Designing a minibinder against an IstB-like ATP-binding domain

The target is the IstB-like ATP-binding N-terminal region of a protein from Alphaproteobacteria; the sequence used may be a single domain of it.

Target sequence: MSADELELHRGIDQLNQLGLYGIAKAFADLGGNDEAAGLGHAEWLALLLDHEATHRRDKRLAARLRHAKLRHLAVPEDIDYRSPRGLDRRMMESLLKGGWIGAHENLAIIGPTGVGKSWLACALGHKACRDNRSVLYTRLSKLLDDLSLARGDGRIASRLKSLGQVELLILDD

Starting binder, 63 residues: MSLIEVLKKKSIPILFSEKNKSKKIKIKFDYDLEDGKLKIYKVKKEVEIDEDGILHFKLEEIE

Backbone model:
């Protein structure tokens, strides 16, 4: 085994031991890439740091999406503005920026069953997760049941506190 | 009225989603909406509670 191969294995082991899993994976993958072999040291460092930053951002987003318990896989890019259901593109683009969340404003999405209310609420929730905000989705009936159980068990204050700590609460009927 | 305590004590954004046809729930909105259409409103911070314990929210248009 060459000295270069030994140094590569040591570097990957150290990166994993330090919890730099994005860099460790990128380093292992790019070690087989001839175009990467032509990079200077500063270019290599920037590339590896970009991979680690991306890895951490993706991990945080995945965790926020899991904790949000969104009912629909709804991404903002998939919003249908062509359907004649009254949805204004410019208004939605403004809402997706999330300024209303930072301003502590509340929104209501009103419309008939099947018009896409829950899907749209989840798209806003997804974007909020991308913006590094804590989100929780729940049906109103489930929340009321949970609060009744928490009152019977003497845990109502704790449950209310946890509800108040998320940045966006989505109540769906 | 535990839900009311959350709504009154918190300044967190709350996104409501409501079906057009009412079911027996503890929340109502003051809206005037044509059938088949969807609309998004800002919800005013003040909430009124009627004699039956139902929460009444006031809505305002988004500019």
């Amino acid at each position: 085994m060459s000295a270069d191969e030994l140094e590569l294995h040591r570097g990957i082991d150290q990166l994993n031991q330090l919890g730099l899993y994005g860099i460790a994976k990128a380093f292992a993958d790019l070690g087989g890439n001839d175009e990467a072999a032509g990079l200077g040291h500063a270019e290599w460092l920037a590339l590896l740091l970009d991979h680690e930053a991306t890895h951490r951002r993706d991990k945080r987003l995945a965790a926020r999406l899991r904790h949000a318990k969104l009912r629909h896989l709804a991404v903002p890019e998939d919003i249908d503005y062509r359907s004649p259901r009254g949805l204004d593109r410019r208004m939605m683009e403004s809402l997706l920026k999330g300024g209303w969340i930072g301003a502590h404003e509340n929104l209501a999405i009103i419309g008939p069953t099947g018009v896409g209310k829950s899907w749209l609420a989840c798209a806003l929730g997804h974007k909020a997760c991308r913006d590094n905000r804590s989100v929780l989705y729940t049906r109103l009936s489930k929340l009321l049941d949970d609060l009744s159980l928490a009152r019977g068990d003497g845990r109502i204050a704790s449950r209310l506190k946890s509800l108040g700590q998320v940045e966006l609460l989505i109540l769906d009927d | 009225m535990s839900l009311i305590e959350v709504l009154k004590k918190k300044s967190i954004p709350i996104l409501f989603s409501e079906k057009n046809k009412s079911k027996k729930i503890k929340i109502k909105f003051d809206y005037d909406l044509e059938d088949g259409k969807l609309k998004i409103y800002k919800v005013k911070k003040e909430v009124e509670i009627d004699e039956d314990g139902i929460l009444h929210f006031k809505l305002e248009e988004i500019e």

Every structure described here is a model, and every judgement of binding is a prediction made from such models; nothing was measured in the laboratory.

1. The first mutant is K19R, in a binder loop. Lys19 lies against the target's Asp173. The substitution leaves predicted binding essentially unchanged, so the starting design stays the best so far. Arg19 hydrogen-bonds to target Thr113 instead of resting on Asp173. Both side chains are long and positively charged, which probably explains why the exchange matters so little.

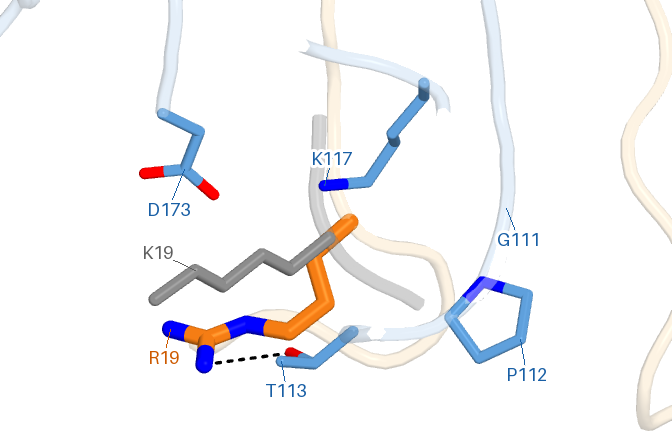
K19R, with the old side chain in gray, the new one in orange and target residues, including Thr113, Lys117 and Asp173, in blue. Each close-up shows one of several predicted models, with close polar atoms joined by dashes; the text counts only contacts that most of the models share.

2. The next mutant, L33I, changes another loop residue of the binder. Leu33 has no lasting contact with the target in the model. Predicted binding is level with that of the best design so far, which is kept. Ile33 makes no lasting contact either. The two side chains are similar in size and equally nonpolar, so a neutral result is unsurprising.

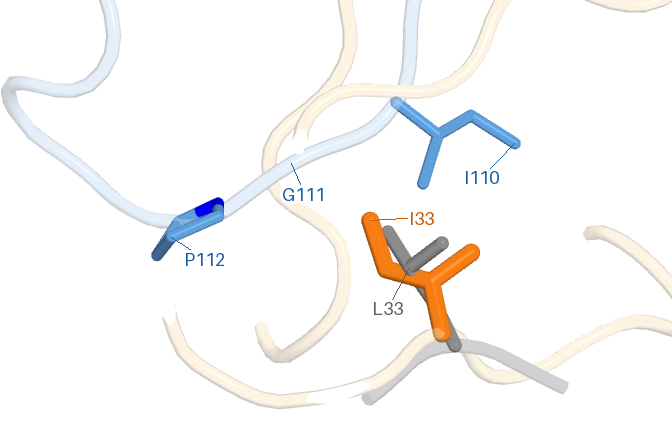
L33I, shown with target residues Ile110, Gly111 and Pro112.

3. L59D places an acid in a loop near the binder's C-terminus, where Leu59 only grazes target Ala108. The modelled interface deteriorates badly, and the substitution is dropped. Asp59 touches nothing on the target, while binder residues Ile27 and Ile62 lose their contacts with target Leu140 and Leu95. A charge is probably unwelcome in these nonpolar surroundings, though so light a contact does not by itself account for so large a loss.

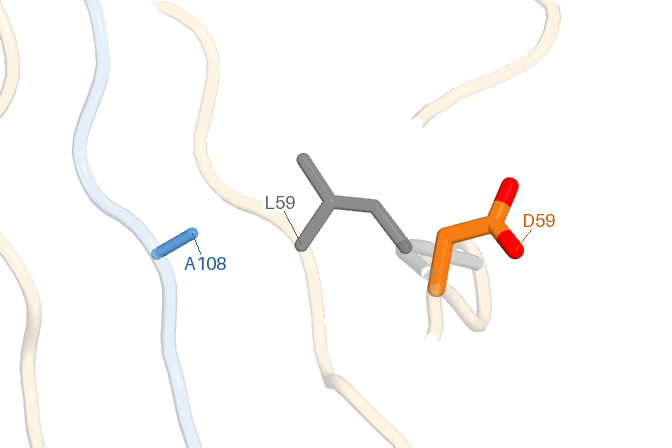
L59D, shown with target residue Ala108.

4. K10I replaces a charged loop residue, just ahead of the binder's first strand, with a nonpolar one. Lys10 lies against target Gly164. The mutant is a better predicted binder and becomes the best design so far. Ile10 now rests on target Leu163, and nearby Val6 gains a contact with target Leu147. The likely reason is that a nonpolar side chain suits this greasy patch better than a lysine does.

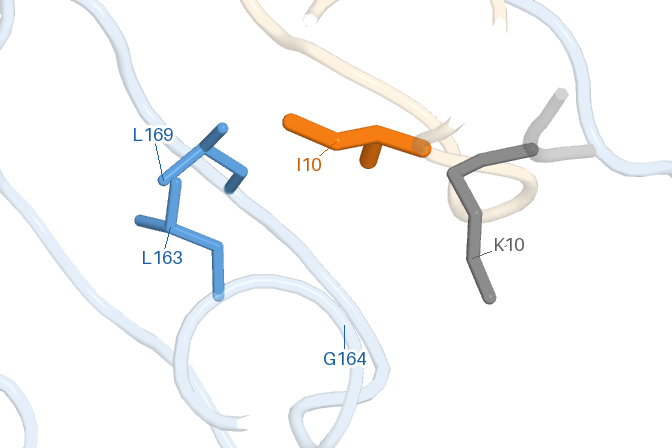
K10I, shown with target residues Leu163, Gly164 and Leu169.

5. K37H alters a binder loop at the edge of the interface. The side chain of Lys37 hydrogen-bonds to the backbone of target Pro84 and lies along target Arg85. With histidine the design is expected to be a weaker binder, so Lys37 is retained. His37 touches Arg85 and Gly86, but the hydrogen bond to Pro84 is gone. Losing that polar contact is a plausible cause, since the shorter histidine finds no replacement for it.

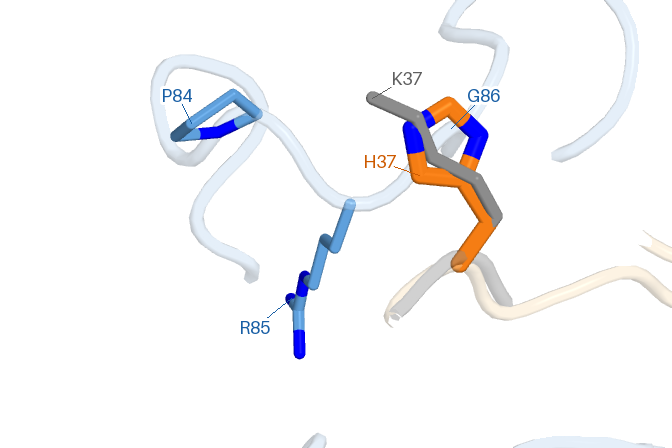
K37H, shown with target residues Pro84, Arg85 and Gly86.

6. E18T falls in the loop after the binder's first strand. Glu18 pairs through its backbone with target Ile109, makes a further backbone hydrogen bond to target Lys117, and lies against target Ile110. The modelled interface improves, and E18T joins K10I in the best design so far. Thr18 keeps the pairing with Ile109, adds one with Gly111, and hydrogen-bonds to target Asp173. Removing a negative charge from the neighborhood of that aspartate probably helps.

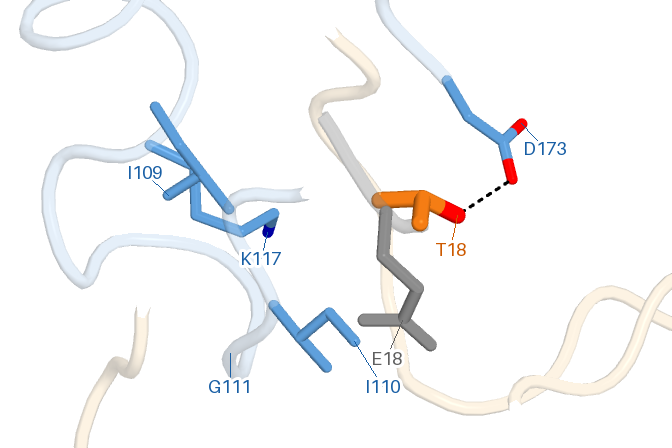
E18T, shown with target residues Ile109, Ile110, Gly111, Lys117 and Asp173.

7. K19E returns to position 19, this time reversing the charge. In the current model Lys19 hydrogen-bonds to target Thr113. The mutant is neither a better nor a poorer predicted binder, and Lys19 stays. Glu19 hydrogen-bonds to both the side chain and the backbone of Thr113 and also touches target Pro112. Since either charge can satisfy the polar threonine, the sign seems to matter little in this pose.

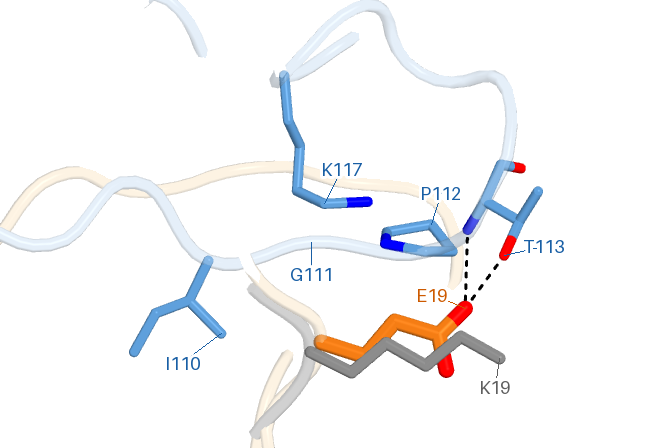
K19E, shown with target residues including Pro112, Thr113 and Lys117.

8. L15V trims a residue in the middle of the binder's first strand. Leu15 reaches into a nonpolar pocket formed by target Leu107, Ile109, Ala121, Leu124 and Ile170, while its backbone pairs with Leu169 and Leu171. Predicted strength hardly moves, and leucine is kept. Val15 preserves the backbone pairing and gains Trp100, but no longer reaches Ala121 or Leu124. The smaller side chain is still nonpolar, which may be enough here.

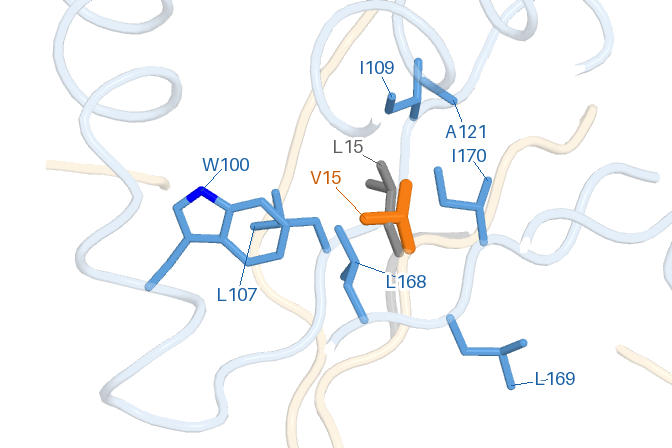
L15V, shown with target residues including Trp100, Leu107, Ile109, Ala121 and Ile170.

9. S17K puts a long, positively charged side chain in the loop after that strand. Ser17 hydrogen-bonds to target Asp172, and its backbone pairs with Leu171 and Asp173. No clear change in binding is predicted, so serine remains. Lys17 forms a salt bridge with Asp172 but also comes close to target Lys117, and neighboring Thr18 and Lys19 lose their contacts with Asp173 and Thr113. The attraction and the repulsion may roughly cancel.

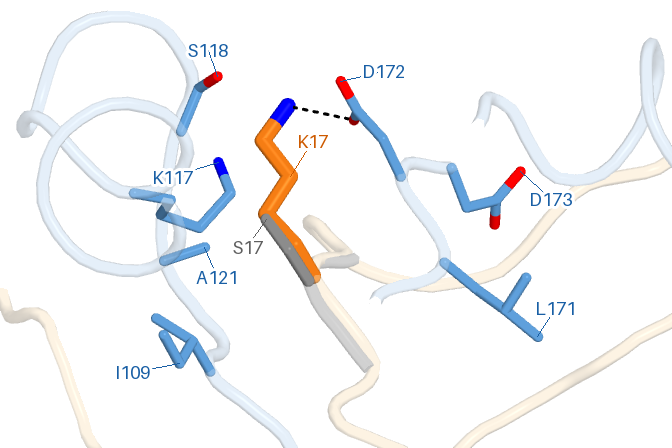
S17K, shown with target residues including Lys117, Ser118, Asp172 and Asp173.

10. V43E introduces an acid at the end of the binder's third strand. Val43 covers target Asn106, Leu107 and Ala108, and its backbone pairs with Asn106. This mutant is a far poorer predicted binder and is set aside. Glu43 keeps the backbone pairing, but its side chain no longer covers any of the three residues. A charged group is probably a bad match for a largely nonpolar surface.

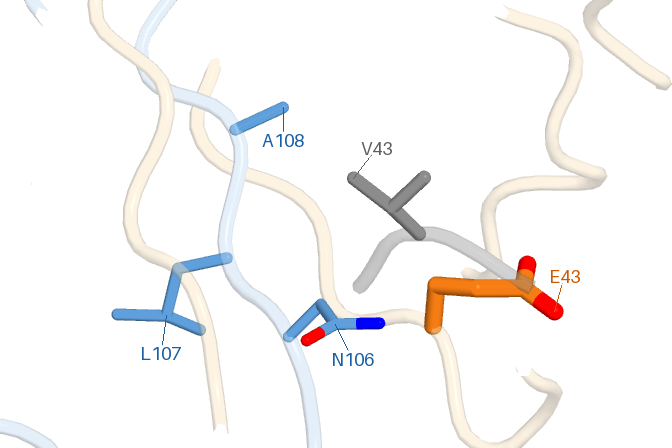
V43E, shown with target residues Asn106, Leu107 and Ala108.

11. L15W goes back to the strand residue of L15V, now with a much larger side chain. Leu15 occupies the same pocket as before, between target Leu107, Ile109, Ala121, Leu124 and Ile170. The mutant is expected to be a much weaker binder, and Leu15 stays. Trp15 keeps all of those contacts and adds Trp100, yet Ser17, Thr18 and Lys19 lose theirs with Asp172, Asp173 and Thr113. The likeliest explanation is bulk: the pocket accepts tryptophan only at a cost to its surroundings.

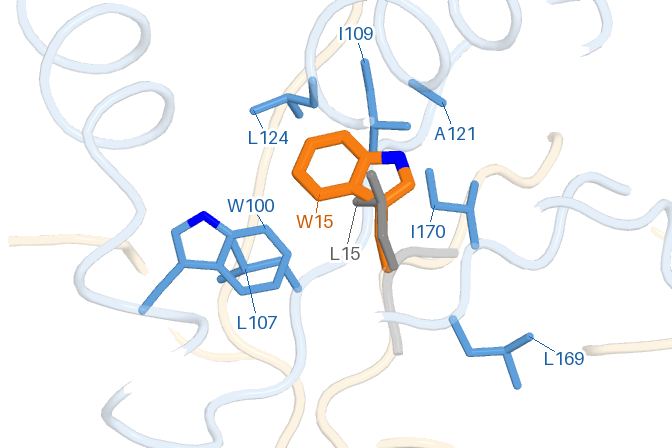
L15W, shown with target residues including Trp100, Leu107, Ala121, Leu124 and Ile170.

12. S2D lies near the binder's N-terminus, where Ser2 makes only slight contact with target Leu144. The prediction is a tie, and the best design so far is unchanged. Asp2 forms a salt bridge with target Arg151, hydrogen-bonds to Ser148 and touches Leu147. Meanwhile Met1 loses Leu147 and Ile156, and Leu3 loses Leu140. The new polar contacts may simply be paid for by the lost nonpolar ones.

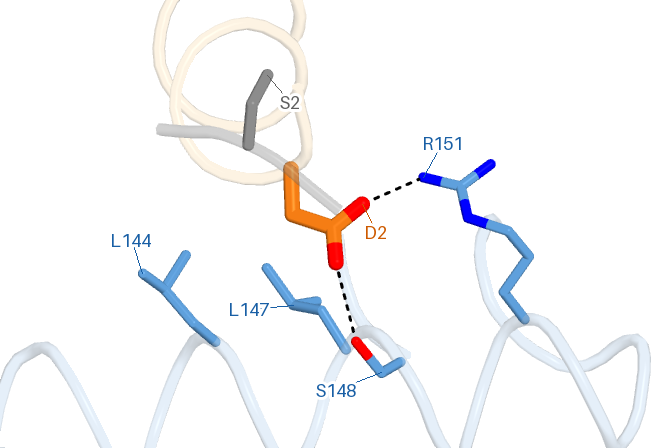
S2D, shown with target residues Leu144, Leu147, Ser148 and Arg151.

13. P13I/I14V changes two neighbors in the first strand. Pro13 touches target Ile101, His104 and Glu167 and pairs with Leu169; Ile14 lies against Leu169 and Leu171, with backbone hydrogen bonds to Asn106 and Leu107. The double mutant is a better predicted binder and becomes the best design so far. The whole pose shifts. Ile13 now fills a pocket of target Trp100, Leu107, Ile109, Leu124, Leu168 and Ile170, much of it formerly occupied by Leu15, and pairs with Leu169 and Leu171. Val14 pairs with Leu107 and Ile109 and covers Ala108. Nonpolar side chains suit both places, but the two substitutions were never separated, so neither can claim the gain.

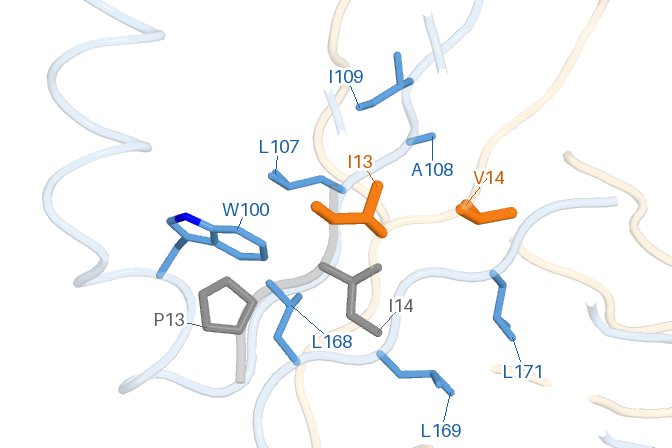
P13I/I14V, with the old binder laid onto the new pose and target residues including Trp100, Leu107, Ala108, Ile109 and Leu168.

14. K19E is tried again, now in the shifted pose, where Lys19 has no lasting contact with the target. Here the modelled interface deteriorates, and lysine is kept. Glu19 nevertheless touches Pro112 and hydrogen-bonds to the side chain and backbone of Thr113, just as it did in the earlier pose. The contacts do not explain the loss.

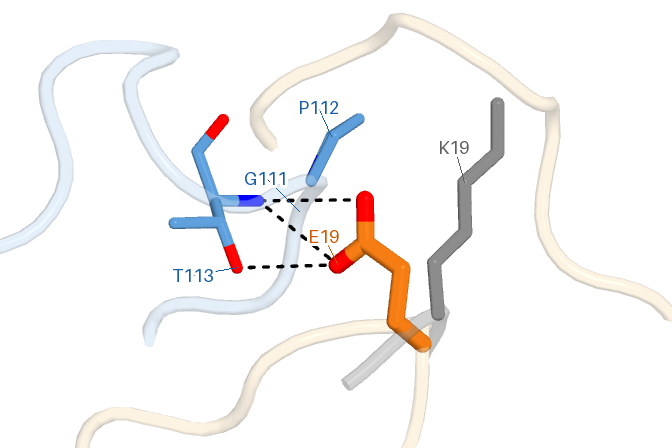
K19E in the shifted pose, shown with target residues Gly111, Pro112 and Thr113.

15. L15T/I27R pairs a first-strand substitution with one in the second strand. Since the shift, Leu15 lies against target Ile109, Lys117, Ser118, Tyr137 and Asp172, while Ile27 just brushes Ala108 and Ile110. The mutant is a far poorer predicted binder and is rejected. Thr15 gains hydrogen bonds to Asp172 and Asp173 but no longer touches Ser118 or Tyr137, and Arg27 touches nothing. Lost nonpolar surface may be to blame, but the pair does not show which substitution does the harm.

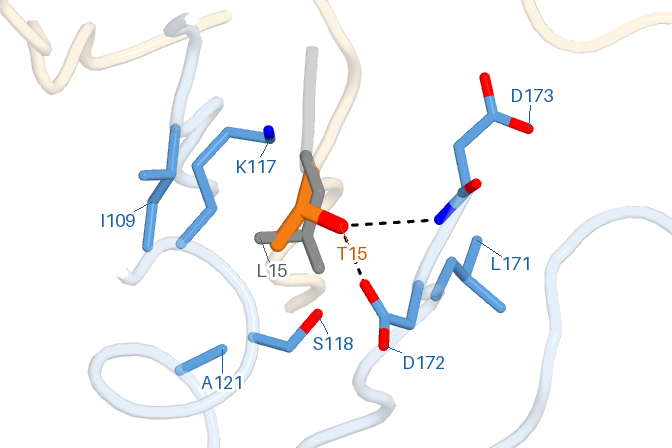
The L15T half of the double mutant, shown with target residues including Ile109, Lys117, Ser118, Asp172 and Asp173.

16. S17K is also repeated in the shifted pose. Ser17 now sits only loosely beside target Gly111, Pro112, Thr113 and Lys117. Predicted binding falls sharply, and serine stays. Lys17 has equally loose contact with Gly111, Thr113 and Lys117, and the salt bridge to Asp172 seen in the earlier pose is absent. A positive charge near Lys117 with nothing to offset it is a likely cause.

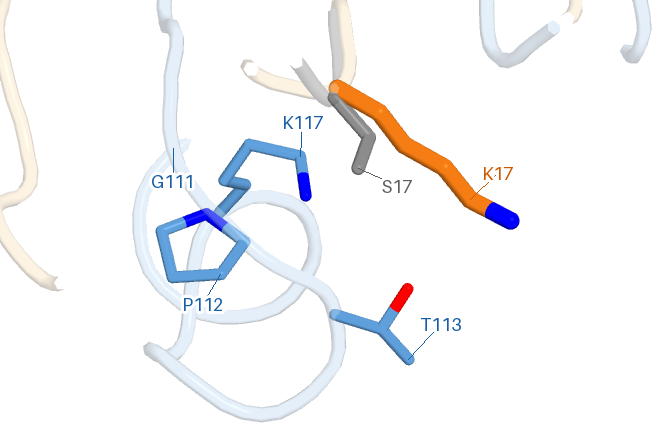
S17K in the shifted pose, shown with target residues Gly111, Pro112, Thr113 and Lys117.

The best design overall is therefore the P13I/I14V mutant, which also carries K10I and E18T. It is predicted to bind far better than the starting design.

Best design: MSLIEVLKKISIIVLFSTKNKSKKIKIKFDYDLEDGKLKIYKVKKEVEIDEDGILHFKLEEIE

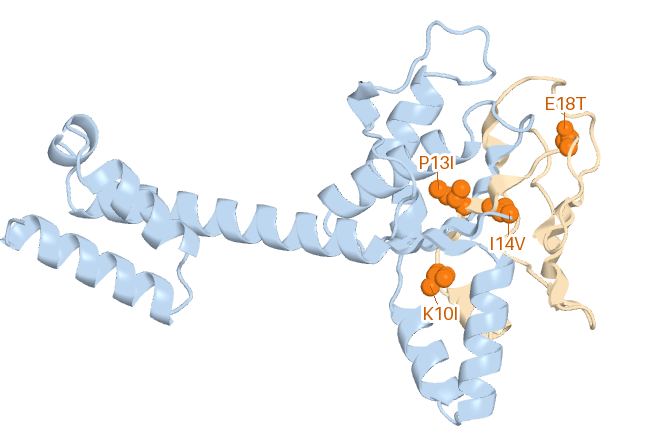
The whole complex, with the target in pale blue, the binder in pale orange and the side chains that differ from the starting design as orange spheres.

What this target wants, according to the predictions, is a nonpolar binder strand lying between two of its own strands, around Leu107 to Ile109 and Leu168 to Leu171. Positions 12 to 15 carry that strand. Ile13 fills the central pocket, and Val14 covers Ala108. Position 15 tolerated valine in the earlier pose but not tryptophan, so size has a limit there; the failure of threonine came together with I27R and remains uncertain. Ile40 and Val43 extend the nonpolar contact from the binder's third strand, and the predictions argue firmly against an acid at 43. They argue equally against one at 59, although contact there is slight. Near the helix, Leu3, Val6 and Ile10 meet a greasy patch that includes Leu147, Leu160 and Leu169, and position 10 favors isoleucine over lysine.

Charge needs care at the rim. Threonine is favored over glutamate at 18, although its contact with Asp173 belongs to the earlier pose. Lysine is preferred to histidine at 37. At 17, lysine is harmless only where it can reach Asp172, so serine is the safer choice beside Lys117. At 19, arginine and glutamate were both neutral at first, but glutamate became unfavorable after the shift. A substitution judged in one pose should be judged again when the pose moves.